Antibody Fv design against ribonuclease VapC

Target, ribonuclease VapC from Gemmatimonadota: MIPAGTPILLDTNILIYLARGGAASERLEARFGLRSRPLTPWISVVTVGEMLAFAERNSWGRRRVDAMQQLISELVVVDIRTDAVLHAYAAVDTHMTRAGTRMDQQNDVWIAATASAMGAVLLTTDRDFDPLHPTHLKREWIDPQSLS

Starting Fv, with the heavy chain (HC) and light chain (LC) each numbered sequentially: VH: QVQLQQSDAELVKPGASVKISCKASGYTFNDYQFHWVKQKPEQGLEWIGYINLYNGFTKYNEKFKGKATLTADKSSSTAYMQLNSLTSEDSAVYFCKMRQLIYWGQGTTLTVSS VL: DIVMTQSQKFMSTSLGNRVSVTCKASQNVITPVAWFQQKPGQSPKTLIYSASKRYSGVPDRFTGSGSGTDFTLTINNVQSEDLAEYFCQQVYNSPYTFGGGTKLEIK

Co-folded model of the target and the binder:
């Protein structure tokens, strides 16, 4: 599937599946080995913000928030302030504009830029990344129905 | 090539404290979790805890809370484990490991002797 | 705490044989199980992650299998350098507990 030495970056929806647990989390672990891979999965700092907002919108209690923060702490959080990520953002945004395709959410541009700059495979349930694959980023698309 | 180099063996008296280091060379961005493992002679392995070098988050086996304190220096890619109030039961080899590496640290032998 | 049990403490085999080391978890751990090799006087070295996936550089004669509670490390075509102790570890829930180990002897 994805070679053990290849970094994986998780989009926010994948992280939500992992935080919720159950069958979806078990299928992701079986397929990708996210908890036990030699290289710890990565997330963008933007994804951390999205997870915090998701918890607020869904009125998560302290125990659920603590569990989410524990999951995040077990991952590698990649900052967006580096020159590599900033330049990747410009490249991704320009490509999408020239192709006449827009991402629905600007945070997705930052997530794609992070994966691109870091040479990671983006693991996602979102088709919005398809126009960038494989030239500007590598992505593994996961059918949400395959996780049920 | 990423390698983990641990500090030298220690011979200490009961009641003392010791600080063991584990320095990673070669990489800083792929995995920031430094795990610590205790092995007594002819016994199994016990997981002590880990520290995330990137954000300082620690997780401990409850058995070692109060005994072990995990710290790190991100600028030198070095993790530390301090063991407090040493007794003969703390005499062991202590390993550090990063999940991405096949090879563990070489181990640090601690001998607590009066 | 999740208890990982390796019921066989010692195993003996001959060069070229196939041997299987078993590990049972006290509760469902899905697939986050690793296997380690420790040769006498050396630090451990990792072989398998996610129950069945080899680290790069590990010979393909080492295979892992299982999910849930029952896990197996199989060594095909045993070589003299496979003289070691083998441990399983679950990395599903903290504390990340190890099995007691299985010492493999080669006649």
């Amino acid at each position: 599937m994805i070679p053990a030495g290849t970094p994986i970056l998780l989009d926010t929806n994948i992280l939500i599946y992992l935080a919720r647990g159950g069958a979806a989390s078990e299928r992701l672990e079986a397929r990708f080995g996210l908890r036990s891979r030699p290289l710890t999965p990565w997330i963008s700092v933007v994804t951390v913000g999205e997870m915090l907002a998701f918890a607020e919108r869904n009125s998560w209690g302290r125990r659920r928030v603590d569990a989410m923060q524990q999951l995040i702490s077990e991952l590698v959080v990649v900052d967006i302030r580096t020159d590599a990520v900033l330049h990747a953002y410009a490249a991704v945004d320009t490509h999408m504009t020239r192709a006449g395709t827009r991402m629905d959410q600007q945070n997705d541009v930052w997530i794609a830029a992070t994966a691109s700059a870091m040479g990671a495979v983006l693991l996602t349930t979102d088709r919005d990344f398809d126009p960038l694959h494989p030239t500007h980023l590598k992505r593994e698309w996961i059918d949400p129905q395959s996780l049920s | 090539q990423v390698q983990l180099q641990q500090s030298d063996a220690e011979l200490v008296k009961p009641g003392a404290s010791v600080k063991i280091s584990c320095k990673a060379s070669g990489y800083t961005f792929n995995d920031y979790q430094f795990h610590w493992v205790k092995q007594k002679p002819e016994q199994g392995l016990e997981w002590i805890g880990y520290i995330n070098l990137y954000n300082g988050f620690t997780k401990y086996n409850e058995k070692f809370k109060g005994k072990a304190t995990l710290t790190a220096d991100k600028s030198s890619s070095t993790a530390y484990m301090q063991l407090n109030s040493l007794t003969s039961e703390d005499s062991a080899v202590y390993f550090c490991k990063m999940r991405q590496l096949i090879y563990w640290g070489q181990g640090t032998t601690l001998t607590v002797s009066s | 705490d999740i208890v990982m049990t390796q019921s066989q403490k010692f195993m003996s085999t001959s060069l070229g044989n196939r041997v299987s080391v078993t590990c049972k978890a006290s509760q469902n751990v899905i697939t986050p199980v690793a296997w380690f090799q420790q040769k006498p006087g050396q630090s451990p070295k990792t072989l398998i992650y996610s129950a069945s996936k080899r680290y790069s550089g590990v010979p393909d004669r080492f295979t892992g299998s299982g999910s849930g509670t029952d896990f197996t490390l199989t060594i095909n075509n045993v070589q003299s350098e496979d003289l070691a102790e083998y441990f399983c570890q679950q990395v599903y829930n903290s504390p990340y507990t190890f099995g007691g180990g299985t010492k493999l002897e080669i006649k």

All structures and outcomes described here were computed, and none was measured in an experiment.

Round 1. With HC Q100->E, the binder was predicted to grip the target far worse than the starting design did. HC Q100, in CDR-H3, had packed against target loop residues P38 and L39 and shared a main-chain hydrogen bond with P38. The variant could not be placed reliably on the target. Glutamate keeps the shape of glutamine but adds a charge, which may have been costly beside these nonpolar residues in this design. The starting design remained the running best.

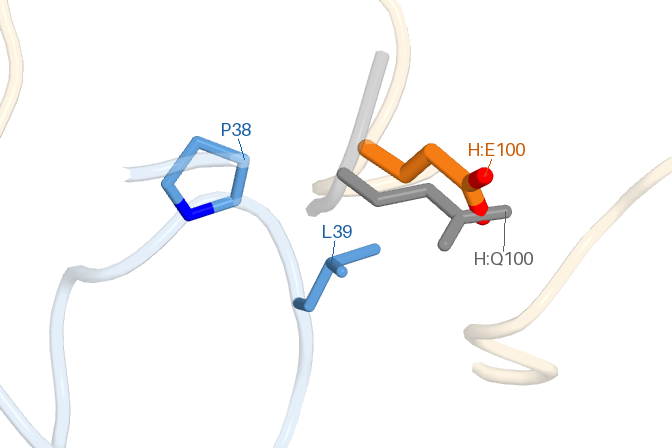
HC Q100->E beside target P38 and L39, with the old side chain in gray, the new one in orange and target residues in blue. In every panel, a dashed line is a polar contact in that particular model; only those that persist from model to model count as bonds in the text.

Round 2. Relative to the running best, HC R99->K + LC T31->P made the Fv a much poorer predicted binder. HC R99, in CDR-H3, had hydrogen-bonded to the backbone of target R35 and R37, while LC T31, in CDR-L1, only grazed target E29 and A30. No dependable binding mode emerged. Lysine retains the charge but lacks the broad guanidinium group that lets arginine bridge backbone carbonyls. Proline could also have distorted CDR-L1, so the cause was not isolated. Neither edit was kept.

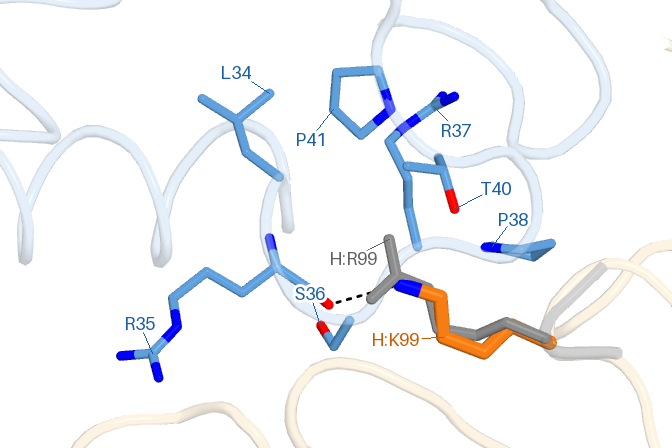
HC R99->K beside the target segment that includes R35, R37 and P38.

Round 3. The predicted interface for HC Y32->E was likely worse than that of the running best. HC Y32, in CDR-H1, had rested against V76 on a target strand, and the model of the variant was too uncertain to assign contacts. Replacing an aromatic ring with a carboxylate probably removed a useful hydrophobic cover for the valine. The tyrosine was retained.

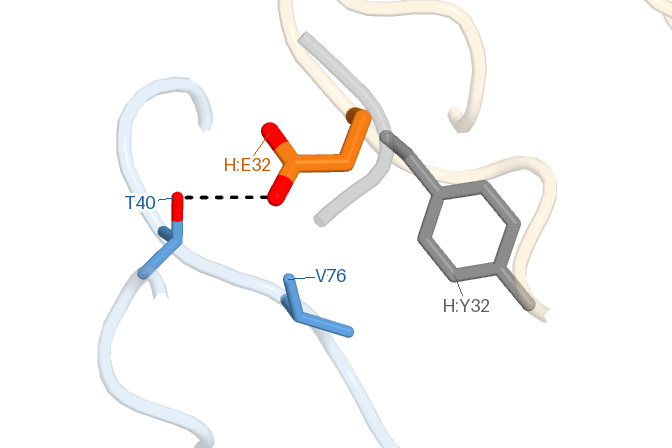
HC Y32->E near target T40 and V76.

Round 4. With HC D31->E + LC I30->T, the modelled grip on the target was about the same. HC D31, in CDR-H1, had hydrogen-bonded to target T40, whereas the longer glutamate lay against target V76. LC I30, in CDR-L1, had packed on target helix residue E26, but the smaller, more polar threonine made no lasting contact. HC Y32 gained packing on target L39. The new contacts may have offset the lost ones, and the running best was unchanged.

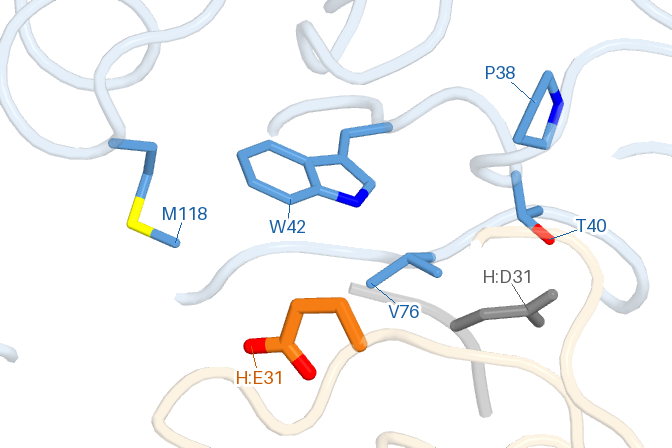
HC D31->E among target residues including T40, W42 and V76.

Round 5. Compared with the running best, LC Y92->F gave a poorer predicted binder. LC Y92, in CDR-L3, had hydrogen-bonded to target R35 through its own backbone, and the variant had no well-defined position on the target. Phenylalanine lacks only the hydroxyl and could in principle make the same bond, so the contacts did not explain the decline. The edit was dropped.

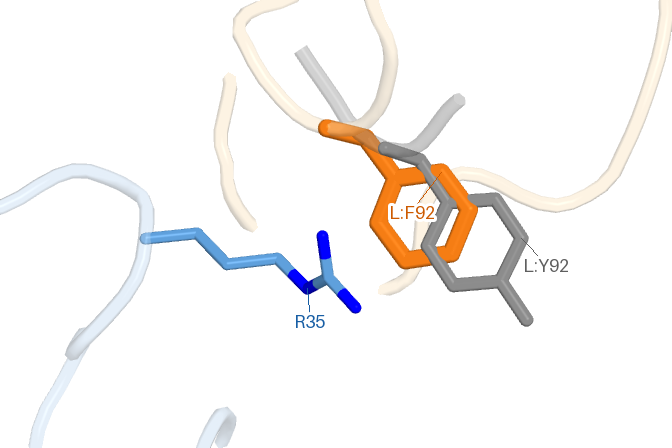
LC Y92->F next to target R35.

Round 6. The computed interface for HC K59->G + HC R99->S was likely far worse than that of the running best. HC K59, in CDR-H2, had only brushed target Q70 and E74, while HC R99 bonded to the backbone of target R35 and R37. The variant yielded no trustworthy complex. Serine is probably too short to reach that backbone. Together with round 2, this suggested a need for arginine, although a second edit accompanied it each time. Both edits were discarded.

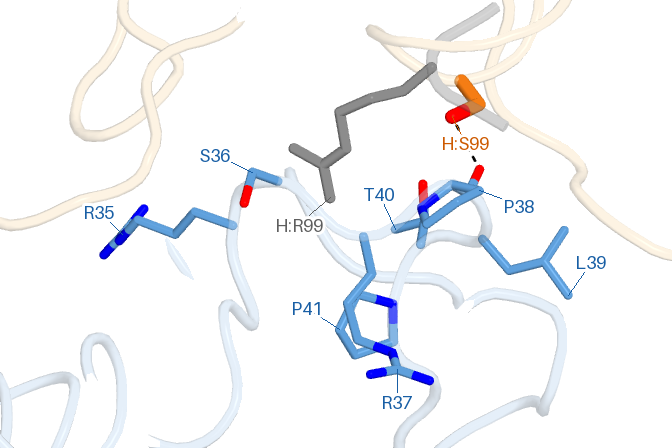
HC R99->S beside the target loop from R35 to P41.

Round 7. With HC Y54->N + HC Q100->E, the binder was predicted to grip the target better. HC Y54, in CDR-H2, had packed on target V77 and hydrogen-bonded to its backbone. The smaller asparagine kept that bond and packed on target V76 instead. HC E100 preserved the main-chain bond to target P38 and the packing on L39, though not the packing on P38. HC N52 gained a hydrogen bond to the backbone of target L75. Because HC Q100->E alone had fared badly in round 1, the asparagine may have let CDR-H2 settle in a way that accommodated the glutamate, but it was never tried alone. The pair became the running best.

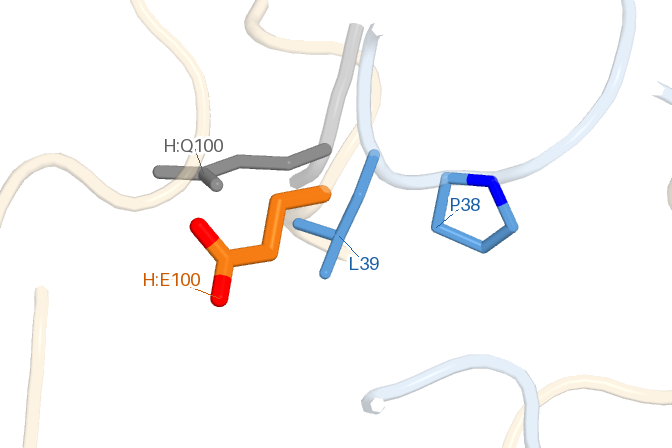
HC Q100->E, drawn with target P38 and L39.

Round 8. Relative to the running best, HC N52->M made the Fv a far better predicted binder. HC N52, in CDR-H2, had hydrogen-bonded to the backbone of target S73 and L75. Methionine gave up those bonds and lay only loosely against target T40 and S73 through V76. Elsewhere, HC D31 gained packing on target L39 and a bond to the backbone of T40, and HC Y50 formed a hydrogen bond with target E74. The methionine's own contacts were too light to explain so large a gain; its flexible, nonpolar side chain may have allowed neighbouring residues to fit more closely. The edit was carried forward.

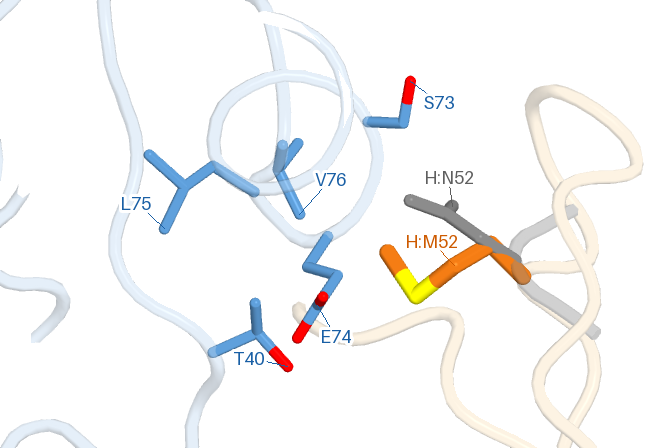
HC N52->M near target T40 and S73 through V76.

Round 9. The modelled interface for LC P32->A was likely better than that of the running best. LC P32, in CDR-L1, had packed on target helix residue E29, whereas alanine made only glancing contact with E29 and S36. LC I30 and LC Y92 both gained packing on target E29. Removing the rigid proline ring plausibly made room for these larger side chains to meet the helix. This variant became the running best.

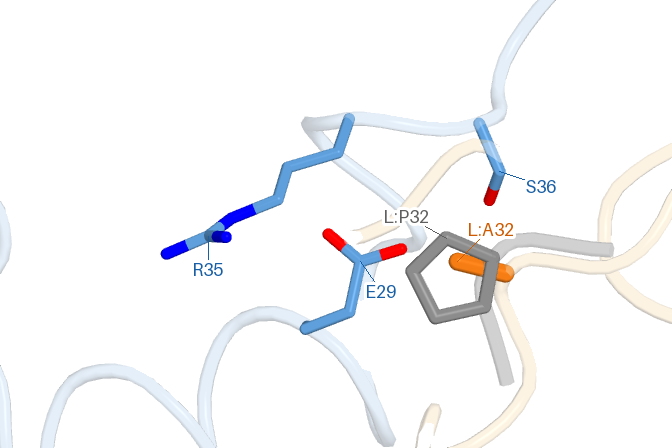
LC P32->A near target E29, R35 and S36.

Round 10. With HC Y50->W + LC I30->V, the predicted grip on the target was far worse. HC Y50, in CDR-H2, was only lightly in contact with target E74 in the running best, and tryptophan packed on both S73 and E74. LC V30 met target E26, E29 and A30, as the isoleucine had. HC D31 and HC M52 gained packing on target V76, and HC K59 on Q70. However, HC N30 lost its packing on target L39, HC D31 a hydrogen bond to T40, and HC Y32 its packing on V76. The bulky indole may have shifted CDR-H1, although a cost from the shorter valine could not be excluded. Neither edit was kept.

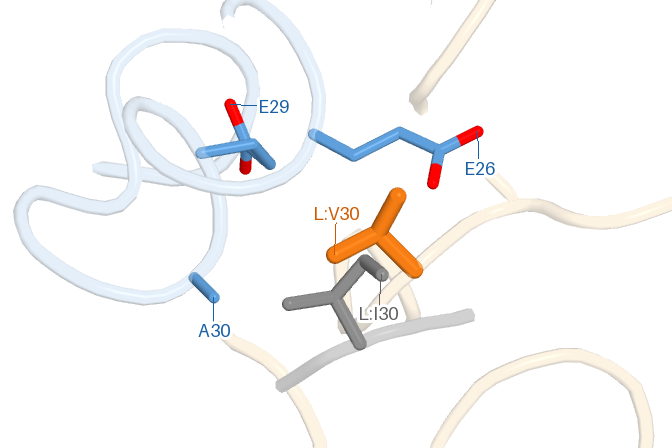
LC I30->V against target E26, E29 and A30.

Round 11. Set against the running best, HC D31->T + LC Y49->I produced a much poorer predicted binder. HC D31 had packed on target L39 and hydrogen-bonded to both the side chain and backbone of T40; threonine only packed on target V76. The framework residue LC Y49 had covered target A4, R37 and P38, while isoleucine reached only P38. HC E100 gained packing on target P38, but HC N30, HC Y32 and LC Y92 lost theirs on L39, V76 and E29, respectively. Losing either the polar bonds or the broad aromatic face could have loosened the fit. The running best stood.

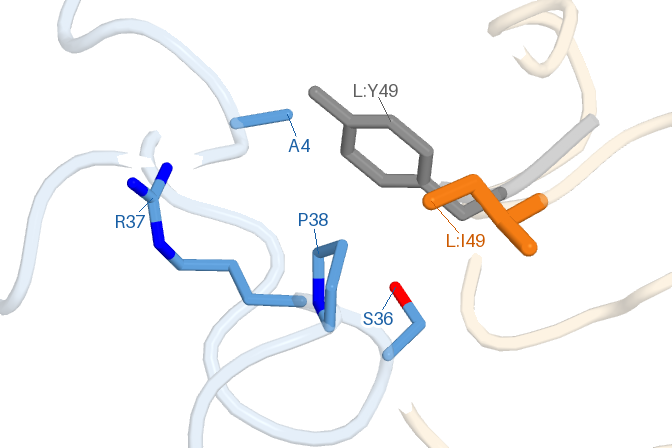
LC Y49->I beside target A4, S36, R37 and P38.

Round 12. The predicted interface for HC F57->G was likely worse than that of the running best. HC F57, in CDR-H2, had lain across target helix residues Q70, S73 and E74, whereas glycine scarcely met S73. HC K59 gained packing on target E74, but HC N55 lost its hydrogen bond to the backbone of S73. The ring appeared both to cover the helix and to position its neighbour, and it was retained.

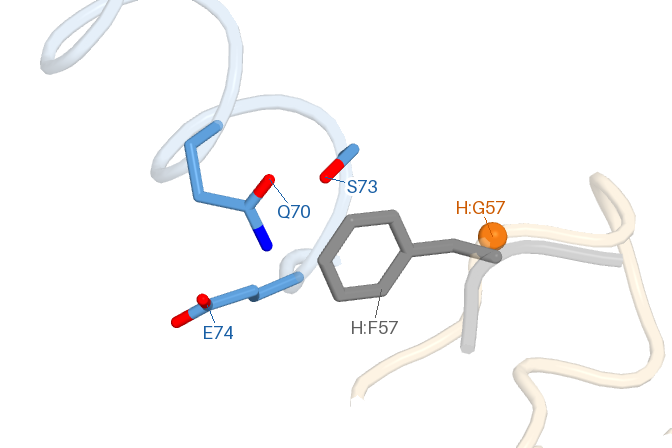
HC F57->G beside target Q70, S73 and E74.

Round 13. With HC E100->F + LC S50->F, the binder was expected to grip the target far worse. HC E100 had packed on target L39 and shared a main-chain bond with P38, and LC S50, in CDR-L2, had hydrogen-bonded to target S36. The variant could not be positioned with any certainty. Phenylalanine lacks the serine hydroxyl, and either new ring may have crowded the target loop. Both edits were rejected.

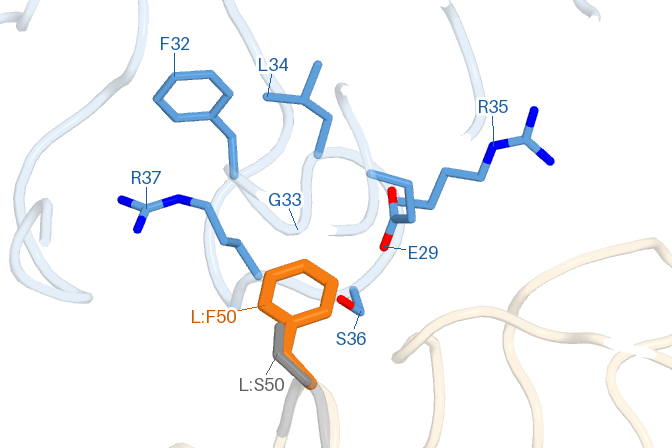
LC S50->F near target residues including G33, R35 and S36, with the variant superimposed on the earlier design's pose.

Round 14. Relative to the running best, HC F57->L made the Fv a far poorer predicted binder. Leucine packed only on target S73, giving up the ring's contacts with Q70 and E74, and HC N55 again lost its bond to the S73 backbone. Hydrophobicity alone therefore seemed insufficient here, though the contacts did not explain why leucine fared worse than glycine. The edit was not kept.

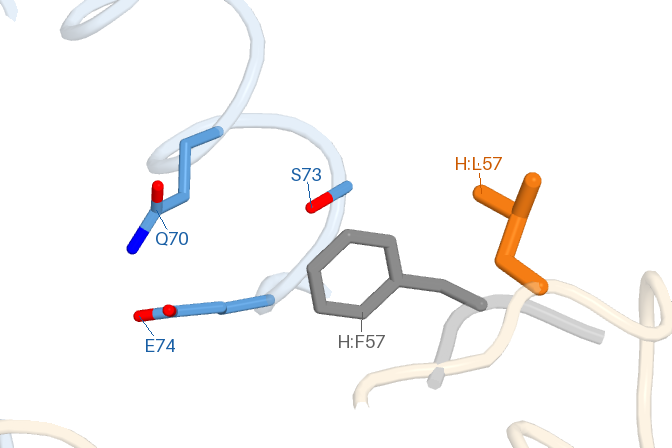
HC F57->L against target Q70, S73 and E74.

The best design overall came from round 9 and carried HC N52->M + HC Y54->N + HC Q100->E + LC P32->A. It was predicted to bind far better than the starting design, and its interface was modelled with confidence.

Final sequence: VH: QVQLQQSDAELVKPGASVKISCKASGYTFNDYQFHWVKQKPEQGLEWIGYIMLNNGFTKYNEKFKGKATLTADKSSSTAYMQLNSLTSEDSAVYFCKMRELIYWGQGTTLTVSS VL: DIVMTQSQKFMSTSLGNRVSVTCKASQNVITAVAWFQQKPGQSPKTLIYSASKRYSGVPDRFTGSGSGTDFTLTINNVQSEDLAEYFCQQVYNSPYTFGGGTKLEIK

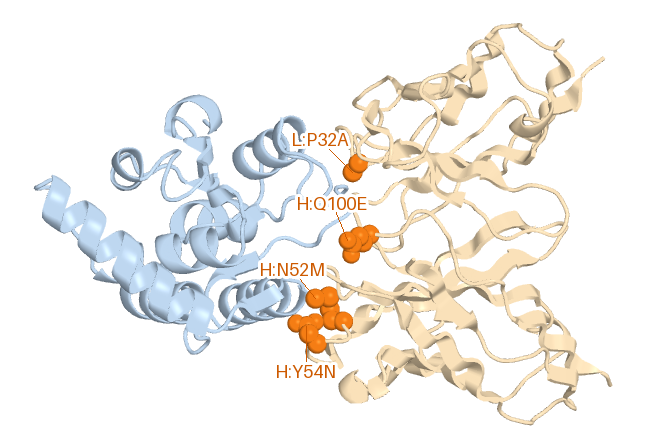
The whole final complex, with the target in pale blue, the binder in pale orange and the side chains that differ from the start as orange spheres.

The predictions favored a binder that held the target loop from L34 to T40 through hydrogen bonds and close packing. Arginine at HC 99 reached the backbone of target L34, R35 and R37, the main chain of HC 100 bonded to P38, and aspartate at HC 31 bonded to T40. On the light chain, serine at LC 50 bonded to target S36, LC Y92 and LC N93 engaged R35, and the ring of LC Y49 covered R37 and P38.

On either side of that loop, the predictions favored broad side chains: tyrosine at HC 32 on target V76, phenylalanine at HC 57 across Q70, S73 and E74, and isoleucine at LC 30 on E26, E29 and A30. HC K59 added a salt bridge to target E74. Flexible methionine at HC 52 and small alanine at LC 32 were preferred despite little direct contact, and glutamate at HC 100 was favored only in combination with asparagine at HC 54.

The single edits disfavored by the predictions were glutamate at HC 32, glycine or leucine at HC 57, phenylalanine at LC 92, and glutamate at HC 100 in the starting design. On the weaker evidence of paired edits, they also argued against replacing HC R99, trading HC D31 for threonine or LC Y49 for isoleucine, and introducing larger rings at HC 50, HC 100 or LC 50.